# Side-chain replacements in a minibinder against a *Thermodesulfobacterium* STAS domain-containing protein

The surface covered by the binder was a largely helical face of a STAS domain-containing protein from *Thermodesulfobacterium*, where exposed aliphatic and aromatic side chains lay among serines and lysines. All structures described here, and every gain, loss or absence of effect, were computed rather than measured.

Target sequence: MNDLKRLPYSEDEKMNDLKTLTHLRDEIFETNISLNVKNNEVIVSGDVVSISDYWLIKEKVINLVEKGNKEIIITFNDAEFLSSSIIGFFLKLVLKDRINLKLKAKNPQFRSFMEILGLVKTFQIENNINYTAS

Starting binder sequence: NKLEEGIKKLIEELENLDKELKEAAEELKDSSKVERNSALFMIMYKFGDNLFDIQKEYGVSKKLLEKVMEIAQTIFMKVLKQ

In silico complex, binder last:
């Protein structure tokens, strides 16, 4: 065992979680987002916060790639941030798969977050996204 | 039992993640910040896929996976900020 390991669990806590989760094993899959796919665009509403949200976005994007789309647009209506896993997936699309990926976001904090990471140009994020509510 | 084995696999993945992130950061310490950080993000992408495989094979709960991902994000942020 690596002595740098800092997992929060004692053995008793692991056994208690195991007992609890045995009864919850069959829970219905939940996400925090809704997706609307139109041609080569995936429109994501809600905050992208869970690993299930990542898997759902990845699934839809992979379907578009498999259909032969070389340009993909992903529009985030609400998200301020993205998890490291989905950013990594998008980087793989751009840098390894050579997909022309464009991210759009209605929340201006999304662009600010990506600017701190140095990814605005990589994901072609525009300054003038229209976020006027009707 | 299968659930206990899944939990052991999740712990192994966290240990491997910590090792991979630290090794990549050290290997790329003289690289541009964009190149270094992109490698770290791609490690997190692979980690997320490994969690999907473990969930499918061992049936671990969403709650446990979210806690594992929370720990992974903490590890990632510590390495990213170095």
């Amino acid at each position: 065992m690596n002595d740098l390991k800092r997992l929060p669990y004692s053995e008793d806590e692991k056994m208690n979680d195991l007992k609890t989760l045995t009864h919850l094993r069959d829970e219905i899959f939940e996400t925090n987002i809704s997706l609307n796919v139109k041609n080569n665009e995936v429109i994501v509403s809600g905050d992208v916060v869970s690993i299930s949200d990542y898997w759902l976005i990845k699934e839809k994007v992979i379907n578009l790639v498999e259909k032969g789309n070389k340009e993909i647009i992903i529009t985030f209506n609400d998200a301020e941030f993205l998890s490291s896993s989905i950013i990594g997936f998008f980087l793989k699309l751009v840098l390894k798969d050579r997909i022309n990926l464009k991210l759009k976001a209605k929340n201006p904090q999304f662009r600010s977050f990506m600017e701190i990471l140095g990814l605005v140009k990589t994901f072609q994020i525009e300054n003038n996204i229209n976020y006027t509510a009707s | 039992n299968k659930l206990e084995e899944g939990i052991k696999k999740l712990i192994e993945e966290l240990e491997n993640l910590d090792k991979e992130l630290k090794e990549a950061a050290e290997e790329l310490k003289d690289s541009s910040k964009v190149e270094r950080n992109s490698a770290l993000f791609m490690i997190m992408y692979k980690f997320g896929d490994n969690l999907f495989d473990i969930q499918k094979e061992y049936g671990v709960s969403k709650k446990l996976l979210e806690k594992v991902m929370e720990i992974a994000q903490t590890i990632f942020m510590k390495v990213l900020k170095q």

The 82-residue binder engaged mainly through its second and third helices. On helix 2, Phe41 and Met42 covered a hydrophobic patch around target Leu91, Asp49 paired with target Lys58, and Phe52 rested on target Trp55. On helix 3, Glu66 met target Ser50 and Ile51, while Gln73 and Phe76 converged on target Ser84. Each mutant was compared with the working design, meaning the best binder up to that point.

## 1. Ile7→Leu + Phe52→Leu

The mutant carrying Ile7→Leu + Phe52→Leu was a poorer predicted binder than the starting design. Position 7, on helix 1, only grazed the target in either form. Leu52 still met target Trp55, perhaps less snugly than an aromatic ring had, although the two replacements were not separated.

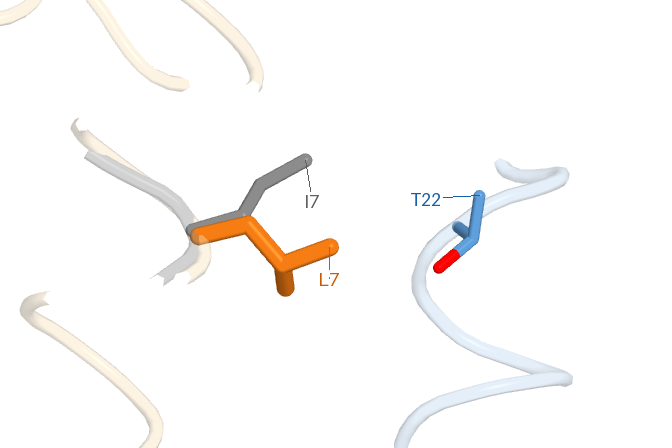
Ile7→Leu near target Thr22, with the old binder overlaid on the new pose, the old side chain gray, the new one orange and the target residue blue. The close-ups each come from a single predicted structure, whose polar contacts are dashed; the description keeps to bonds found in a majority of the models.

## 2. Val34→Ala

Val34→Ala came out far behind in the prediction. The valine, on helix 2, had merely brushed target Gly118, yet the mutant could not be placed reliably on the target. So slight a contact did not explain the result.

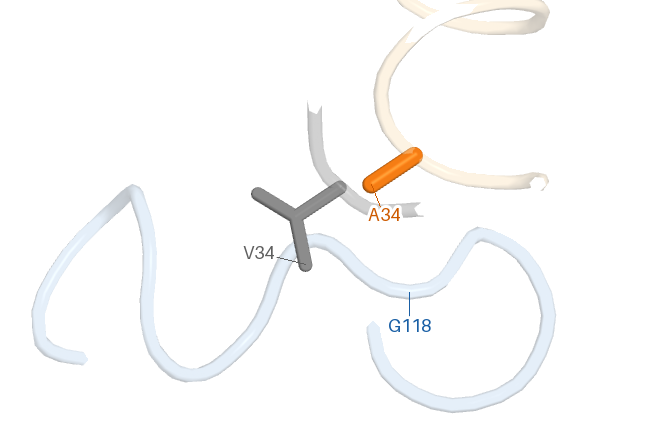
Val34→Ala beside target Gly118.

## 3. Tyr45→Phe + Glu66→Leu + Met69→Leu

Tyr45→Phe + Glu66→Leu + Met69→Leu was far inferior by the score and gave no dependable complex. Tyr45 had covered target Gly88, Phe89 and Lys92, while Met69 had been marginal. Leucine could not reproduce a side-chain hydrogen bond from Glu66 to the backbone of target Ile51, which was one possible cause.

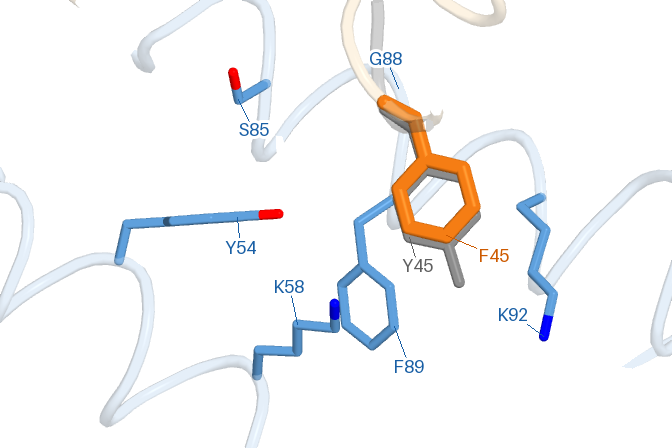
Tyr45→Phe among target Gly88, Phe89 and Lys92.

## 4. Ile11→Glu + Tyr45→Glu

Ile11→Glu + Tyr45→Glu produced a better predicted binder, which became the working design. In a shifted pose, Glu45 still lay against target Gly88 and Phe89 and formed salt bridges with target Lys58 and Lys92. Glu11, on helix 1, reached target Leu4, whereas isoleucine had lacked a steady partner. Charge complementarity plausibly helped, but either replacement could have contributed.

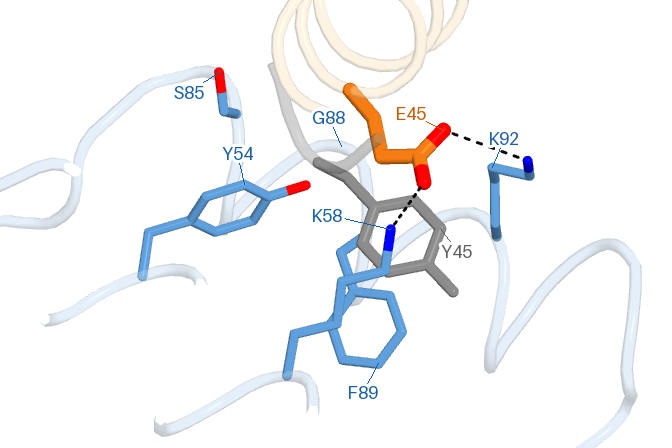
Tyr45→Glu with target Lys58, Gly88, Phe89 and Lys92.

## 5. Val34→Ala + Met44→Phe

With Val34→Ala + Met44→Phe, the binder fell far behind in the prediction, and its placement became uncertain. Met44 had rested on target Ser84 while its backbone hydrogen-bonded to target Ser85. A rigid ring may have disturbed this close approach, but Val34→Ala had already been damaging alone.

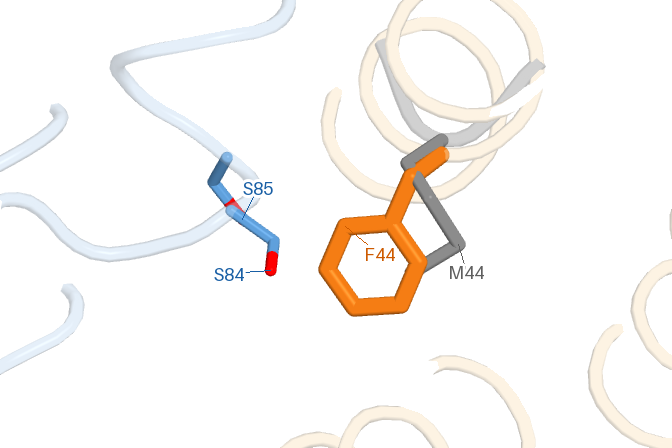
Met44→Phe beside target Ser84 and Ser85.

## 6. Phe41→Met + Phe76→His

Phe41→Met + Phe76→His gave a much poorer predicted binder, with no well-defined pose. Phe41 had nestled among target Ser84, Ile87, Leu91 and Leu117, and Phe76 had leaned on that same serine. A flexible methionine and a more polar histidine probably reproduced this packing badly, though their shares were unknown.

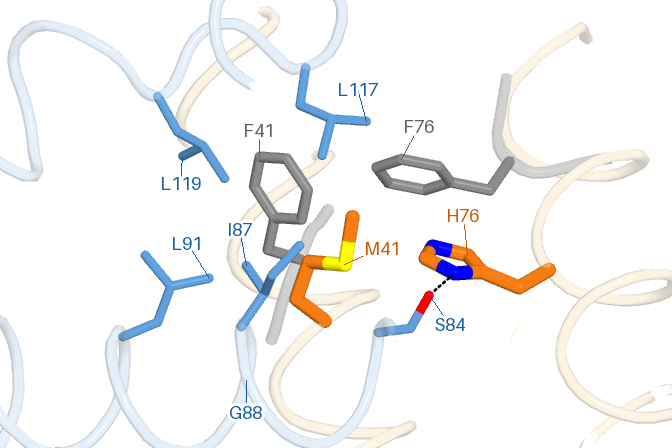
Phe41→Met + Phe76→His with target Ser84, Ile87, Leu91 and Leu117.

## 7. Lys62→Gln

Lys62→Gln was superior by the score and was carried forward. In the preceding working design, this helix 3 lysine had only skimmed target Ser52. Glutamine lay against target Phe29 and hydrogen-bonded to the backbone of target Glu30, and the pose moved so that binder Gln55 and Leu65 also reached Phe29. A neutral amide apparently suited this loop better than a long, charged chain.

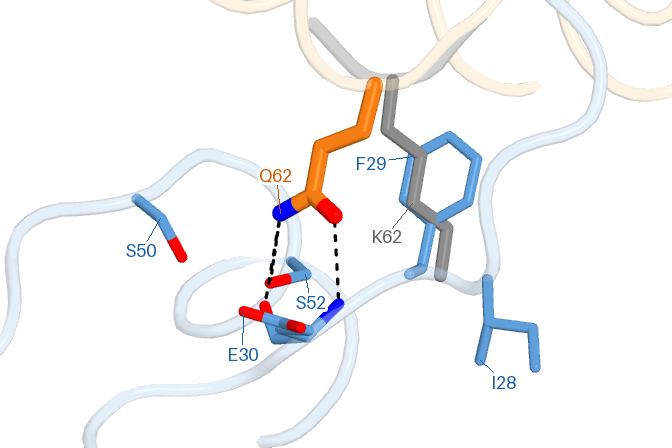
Lys62→Gln near target Phe29, Glu30 and Ser52, with the old binder overlaid on the new pose.

## 8. Phe41→Ile + Gln62→Phe

The prediction put Phe41→Ile + Gln62→Phe far behind, without a trustworthy binding mode. The shorter, branched isoleucine may have failed to span the patch from target Ile87 to Leu117. Phenylalanine at 62, meanwhile, had no side-chain group able to hydrogen-bond to the backbone of target Glu30.

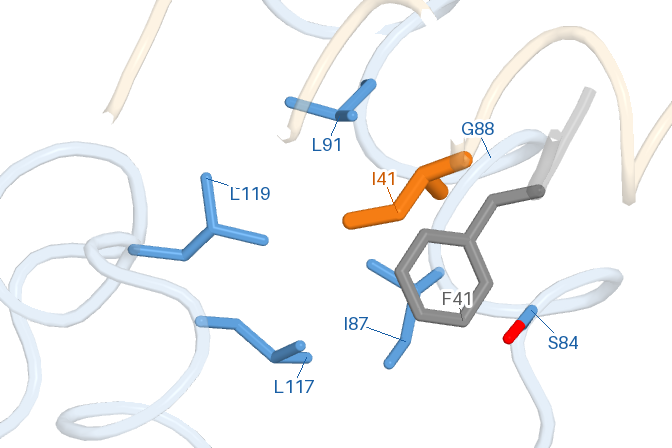
Phe41→Ile among target Ile87, Leu91 and Leu117.

## 9. Leu3→Gln + Glu11→Leu + Gln62→Glu

Leu3→Gln + Glu11→Leu + Gln62→Glu proved greatly inferior by the score. Positions 3 and 11 had by then lacked steady contacts; now Gln3 grazed target Arg25 and Asp26, and Leu11 met target Leu18 and Leu21. Binder Glu15 and Asp18 also found partners in the shifted pose. Glu62 stayed on target Phe29 but traded its hydrogen bond to target Glu30 for bonds to target Ser50 and Ser52, while binder Gln55 and Leu65 left Phe29. The gains along helix 1 seemingly could not offset a looser hold on that loop.

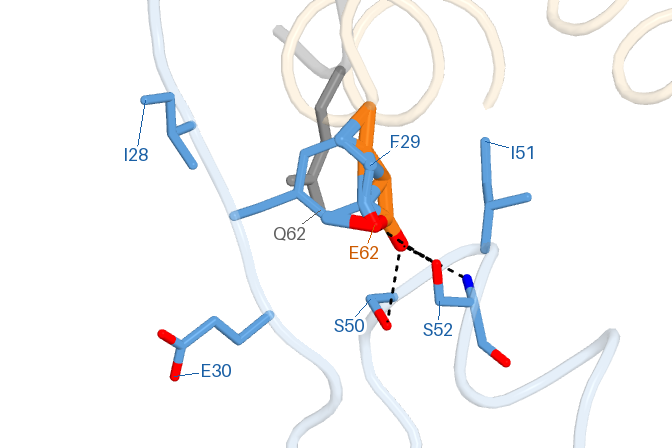
Gln62→Glu with target Phe29, Glu30, Ser50 and Ser52.

## 10. Ser38→Val + Phe41→Asn + Lys67→Tyr

Ser38→Val + Phe41→Asn + Lys67→Tyr made a far poorer predicted binder. The pose changed, and Val38 on helix 2 settled on target Leu91 and Leu95, which serine had scarcely reached. Position 67 remained peripheral. Asn41 retained target Ile87 and Leu91 but lost Ser84 and Leu117, and this polar amide on a hydrophobic patch seemed the likeliest liability.

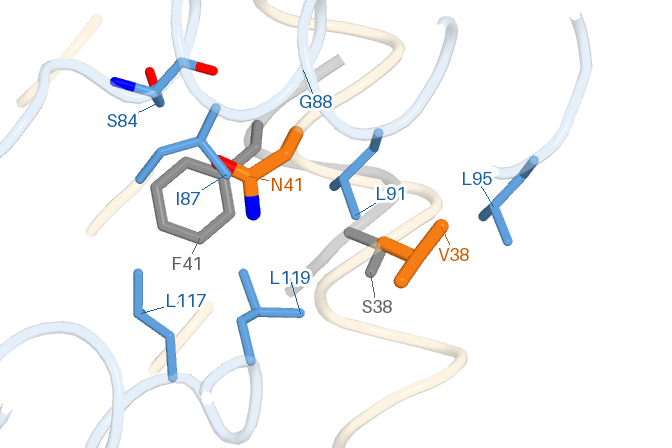
Ser38→Val + Phe41→Asn near target Ile87, Leu91, Leu95 and Leu117.

## 11. Leu51→Phe + Phe76→Tyr

Leu51→Phe + Phe76→Tyr came out far behind, and no credible complex was predicted. Binder Leu51, on helix 2, had touched target Ile51, and Phe76 had touched target Ser84. Both replacements added bulk, so crowding at either site was conceivable.

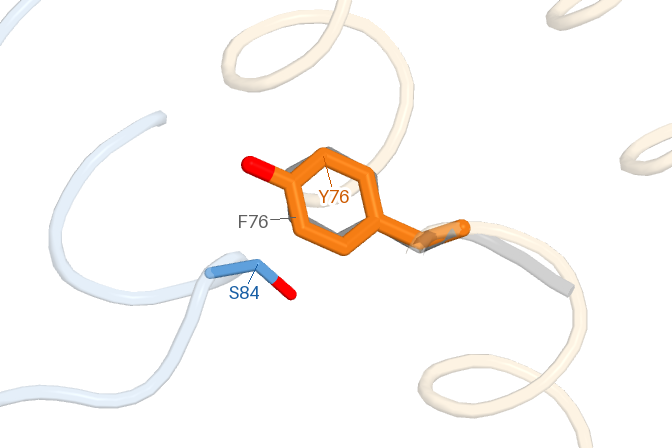
Phe76→Tyr beside target Ser84, with the mutant overlaid on the earlier pose.

## 12. Glu11→Ile + Glu66→Tyr + Phe76→Val

By the score, Glu11→Ile + Glu66→Tyr + Phe76→Val was much inferior. Tyr66 only brushed target Val49, giving up the glutamate's packing on target Ser50 and Ile51 and its hydrogen bond to the latter's backbone. Val76 hardly reached target Ser84, and Ile11 gained only a glancing contact with target Leu18. The shifted pose suggested that helix 3 had lost support at both sites.

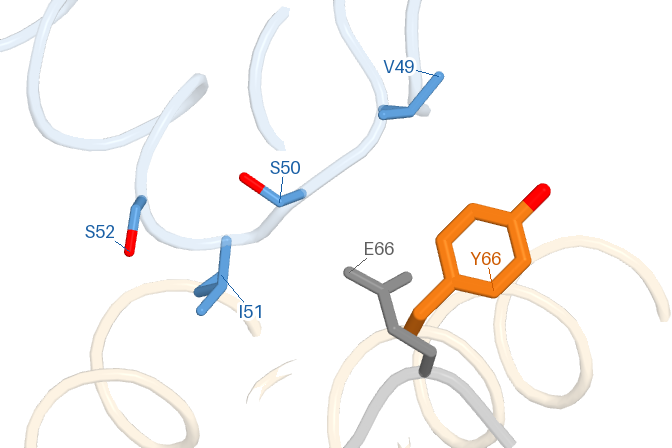
Glu66→Tyr near target Val49, Ser50 and Ile51.

## 13. Met44→Leu

Met44→Leu alone yielded a much poorer predicted binder, whose position on the target was unresolved. Methionine had lain against target Ser84, with its backbone bonded to target Ser85. Because leucine is also hydrophobic, the result pointed to shape: a slender, unbranched chain may have been needed for so close an approach.

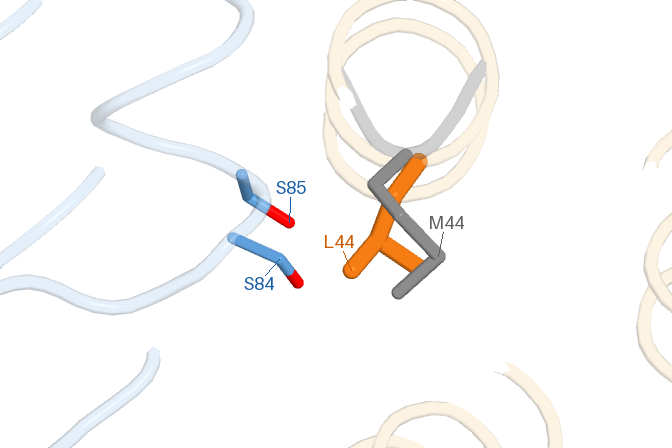
Met44→Leu beside target Ser84 and Ser85, with the mutant overlaid on the earlier pose.

## 14. Val34→Ala + Glu45→Met

Val34→Ala + Glu45→Met came out ahead in the prediction, and both replacements entered the working design. Met45 gave up the salt bridges but covered target Gly88, Phe89 and Lys92, suggesting that nonpolar packing could serve in place of charge. As the pose moved, the backbone of binder Gly48 hydrogen-bonded to target Trp55, although some packing on target Ile51 and Trp55 was lost. Position 34 had no steady contact before or after, leaving unexplained why alanine was now tolerated.

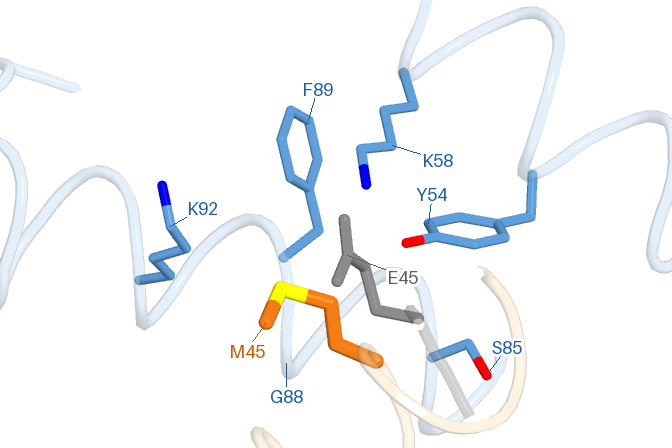
Glu45→Met with target Lys58, Gly88, Phe89 and Lys92.

## 15. Ile7→Leu + Glu66→Phe

Ile7→Leu + Glu66→Phe was inferior by the score. Position 7 moved from target Lys14 to Leu18 and Lys19, while Phe66 merely skimmed target Val49 and lost the bond to the target's Ile51 backbone. Hydrogen bonds from binder Gly48 and Gln62 also disappeared. Glu66 again appeared to steady the pose, though it was not changed alone.

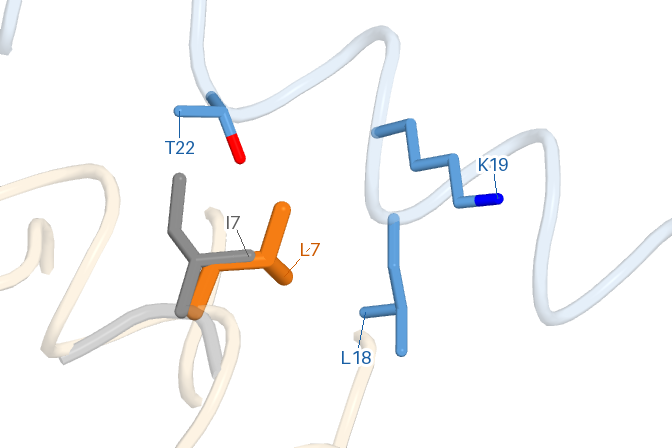
Ile7→Leu near target Leu18, Lys19 and Thr22, with the old binder overlaid on the new pose.

## 16. Leu3→Gln

Leu3→Gln came out about level in the prediction and was not retained. The pose shifted, and packing on target Leu18 gave way to a faint contact with target Arg25. This end of helix 1 seemed to contribute little.

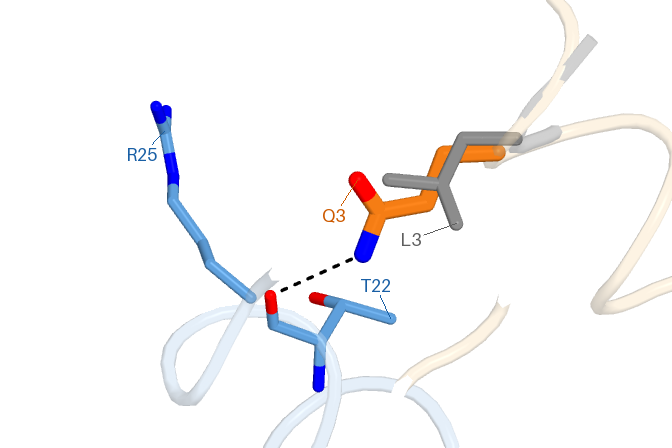
Leu3→Gln near target Thr22 and Arg25, with the old binder overlaid on the new pose.

## 17. Ala25→Gly + Lys46→Asp + Gln73→Asn

Ala25→Gly + Lys46→Asp + Gln73→Asn was a better predicted binder and became the working design. Asn73 kept the hydrogen bond to target Ser84 with a shorter side chain, and binder Gln55 regained target Trp55. Positions 25 and 46, on helices 1 and 2, made no steady contact in either form. A less flexible amide or added negative charge near the target's lysines might have helped, but no replacement was isolated.

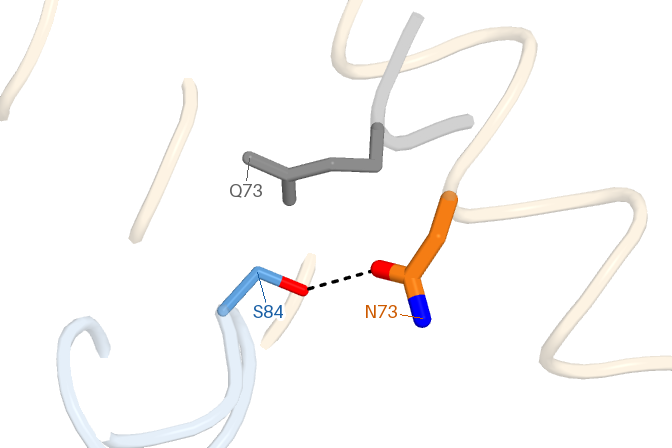
Gln73→Asn beside target Ser84.

## 18. Asn73→Thr

Asn73→Thr fell behind in the prediction. Threonine lost the hydrogen bond to target Ser84, and in the altered pose binder Leu65 left target Trp55. Its hydroxyl probably lacked the reach of either amide.

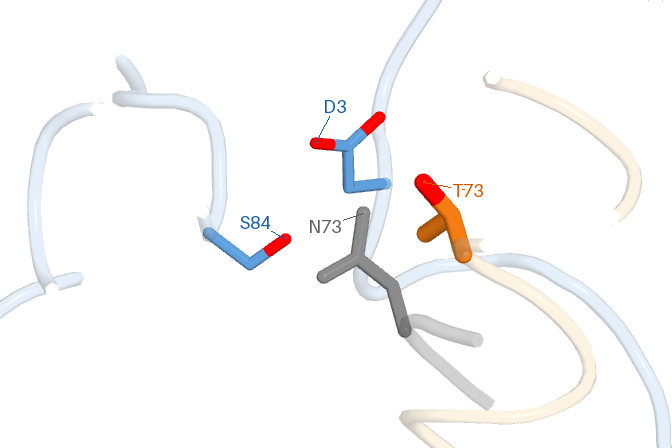
Asn73→Thr with target Asp3 and Ser84.

## The final design and the preferences of the target

Mutant 17 was the best overall, far superior to the start by the score, and its interface was predicted with confidence. It carried Ile11→Glu + Ala25→Gly + Val34→Ala + Tyr45→Met + Lys46→Asp + Lys62→Gln + Gln73→Asn.

Final binder sequence: NKLEEGIKKLEEELENLDKELKEAGEELKDSSKAERNSALFMIMMDFGDNLFDIQKEYGVSQKLLEKVMEIANTIFMKVLKQ

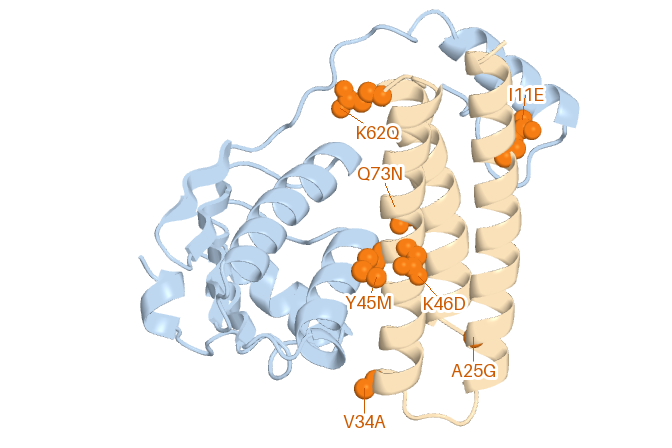
The final complex, with the target pale blue, the binder pale orange and side chains that differ from the start as orange spheres.

On binder helix 2, the predictions favored aromatic Phe41 over target Ile87, Leu91 and Leu117, and unbranched Met44 beside target Ser84. Position 45 consistently covered target Gly88 and Phe89; both glutamate and methionine appeared in improved mutants, with methionine in the best. Binder Met42 and Asp49 kept their contacts but were never varied, and Phe52 remained on target Trp55.

On helix 3, the predictions favored polar side chains with the reach to form hydrogen bonds: Gln62 to the backbone of target Glu30, Glu66 to the backbone of target Ile51, and an amide at 73 to target Ser84, with Phe76 packed alongside. Single replacements supported the preferences at 44, 62 and 73, whereas the others were inferred from combined changes.

The predictions argued against removing the ring at 41, introducing branching at 44, placing hydrophobic residues at 66, shortening 73 to threonine or replacing Phe76. They also favored preserving the hold of helices 2 and 3 over gaining peripheral contacts along helix 1.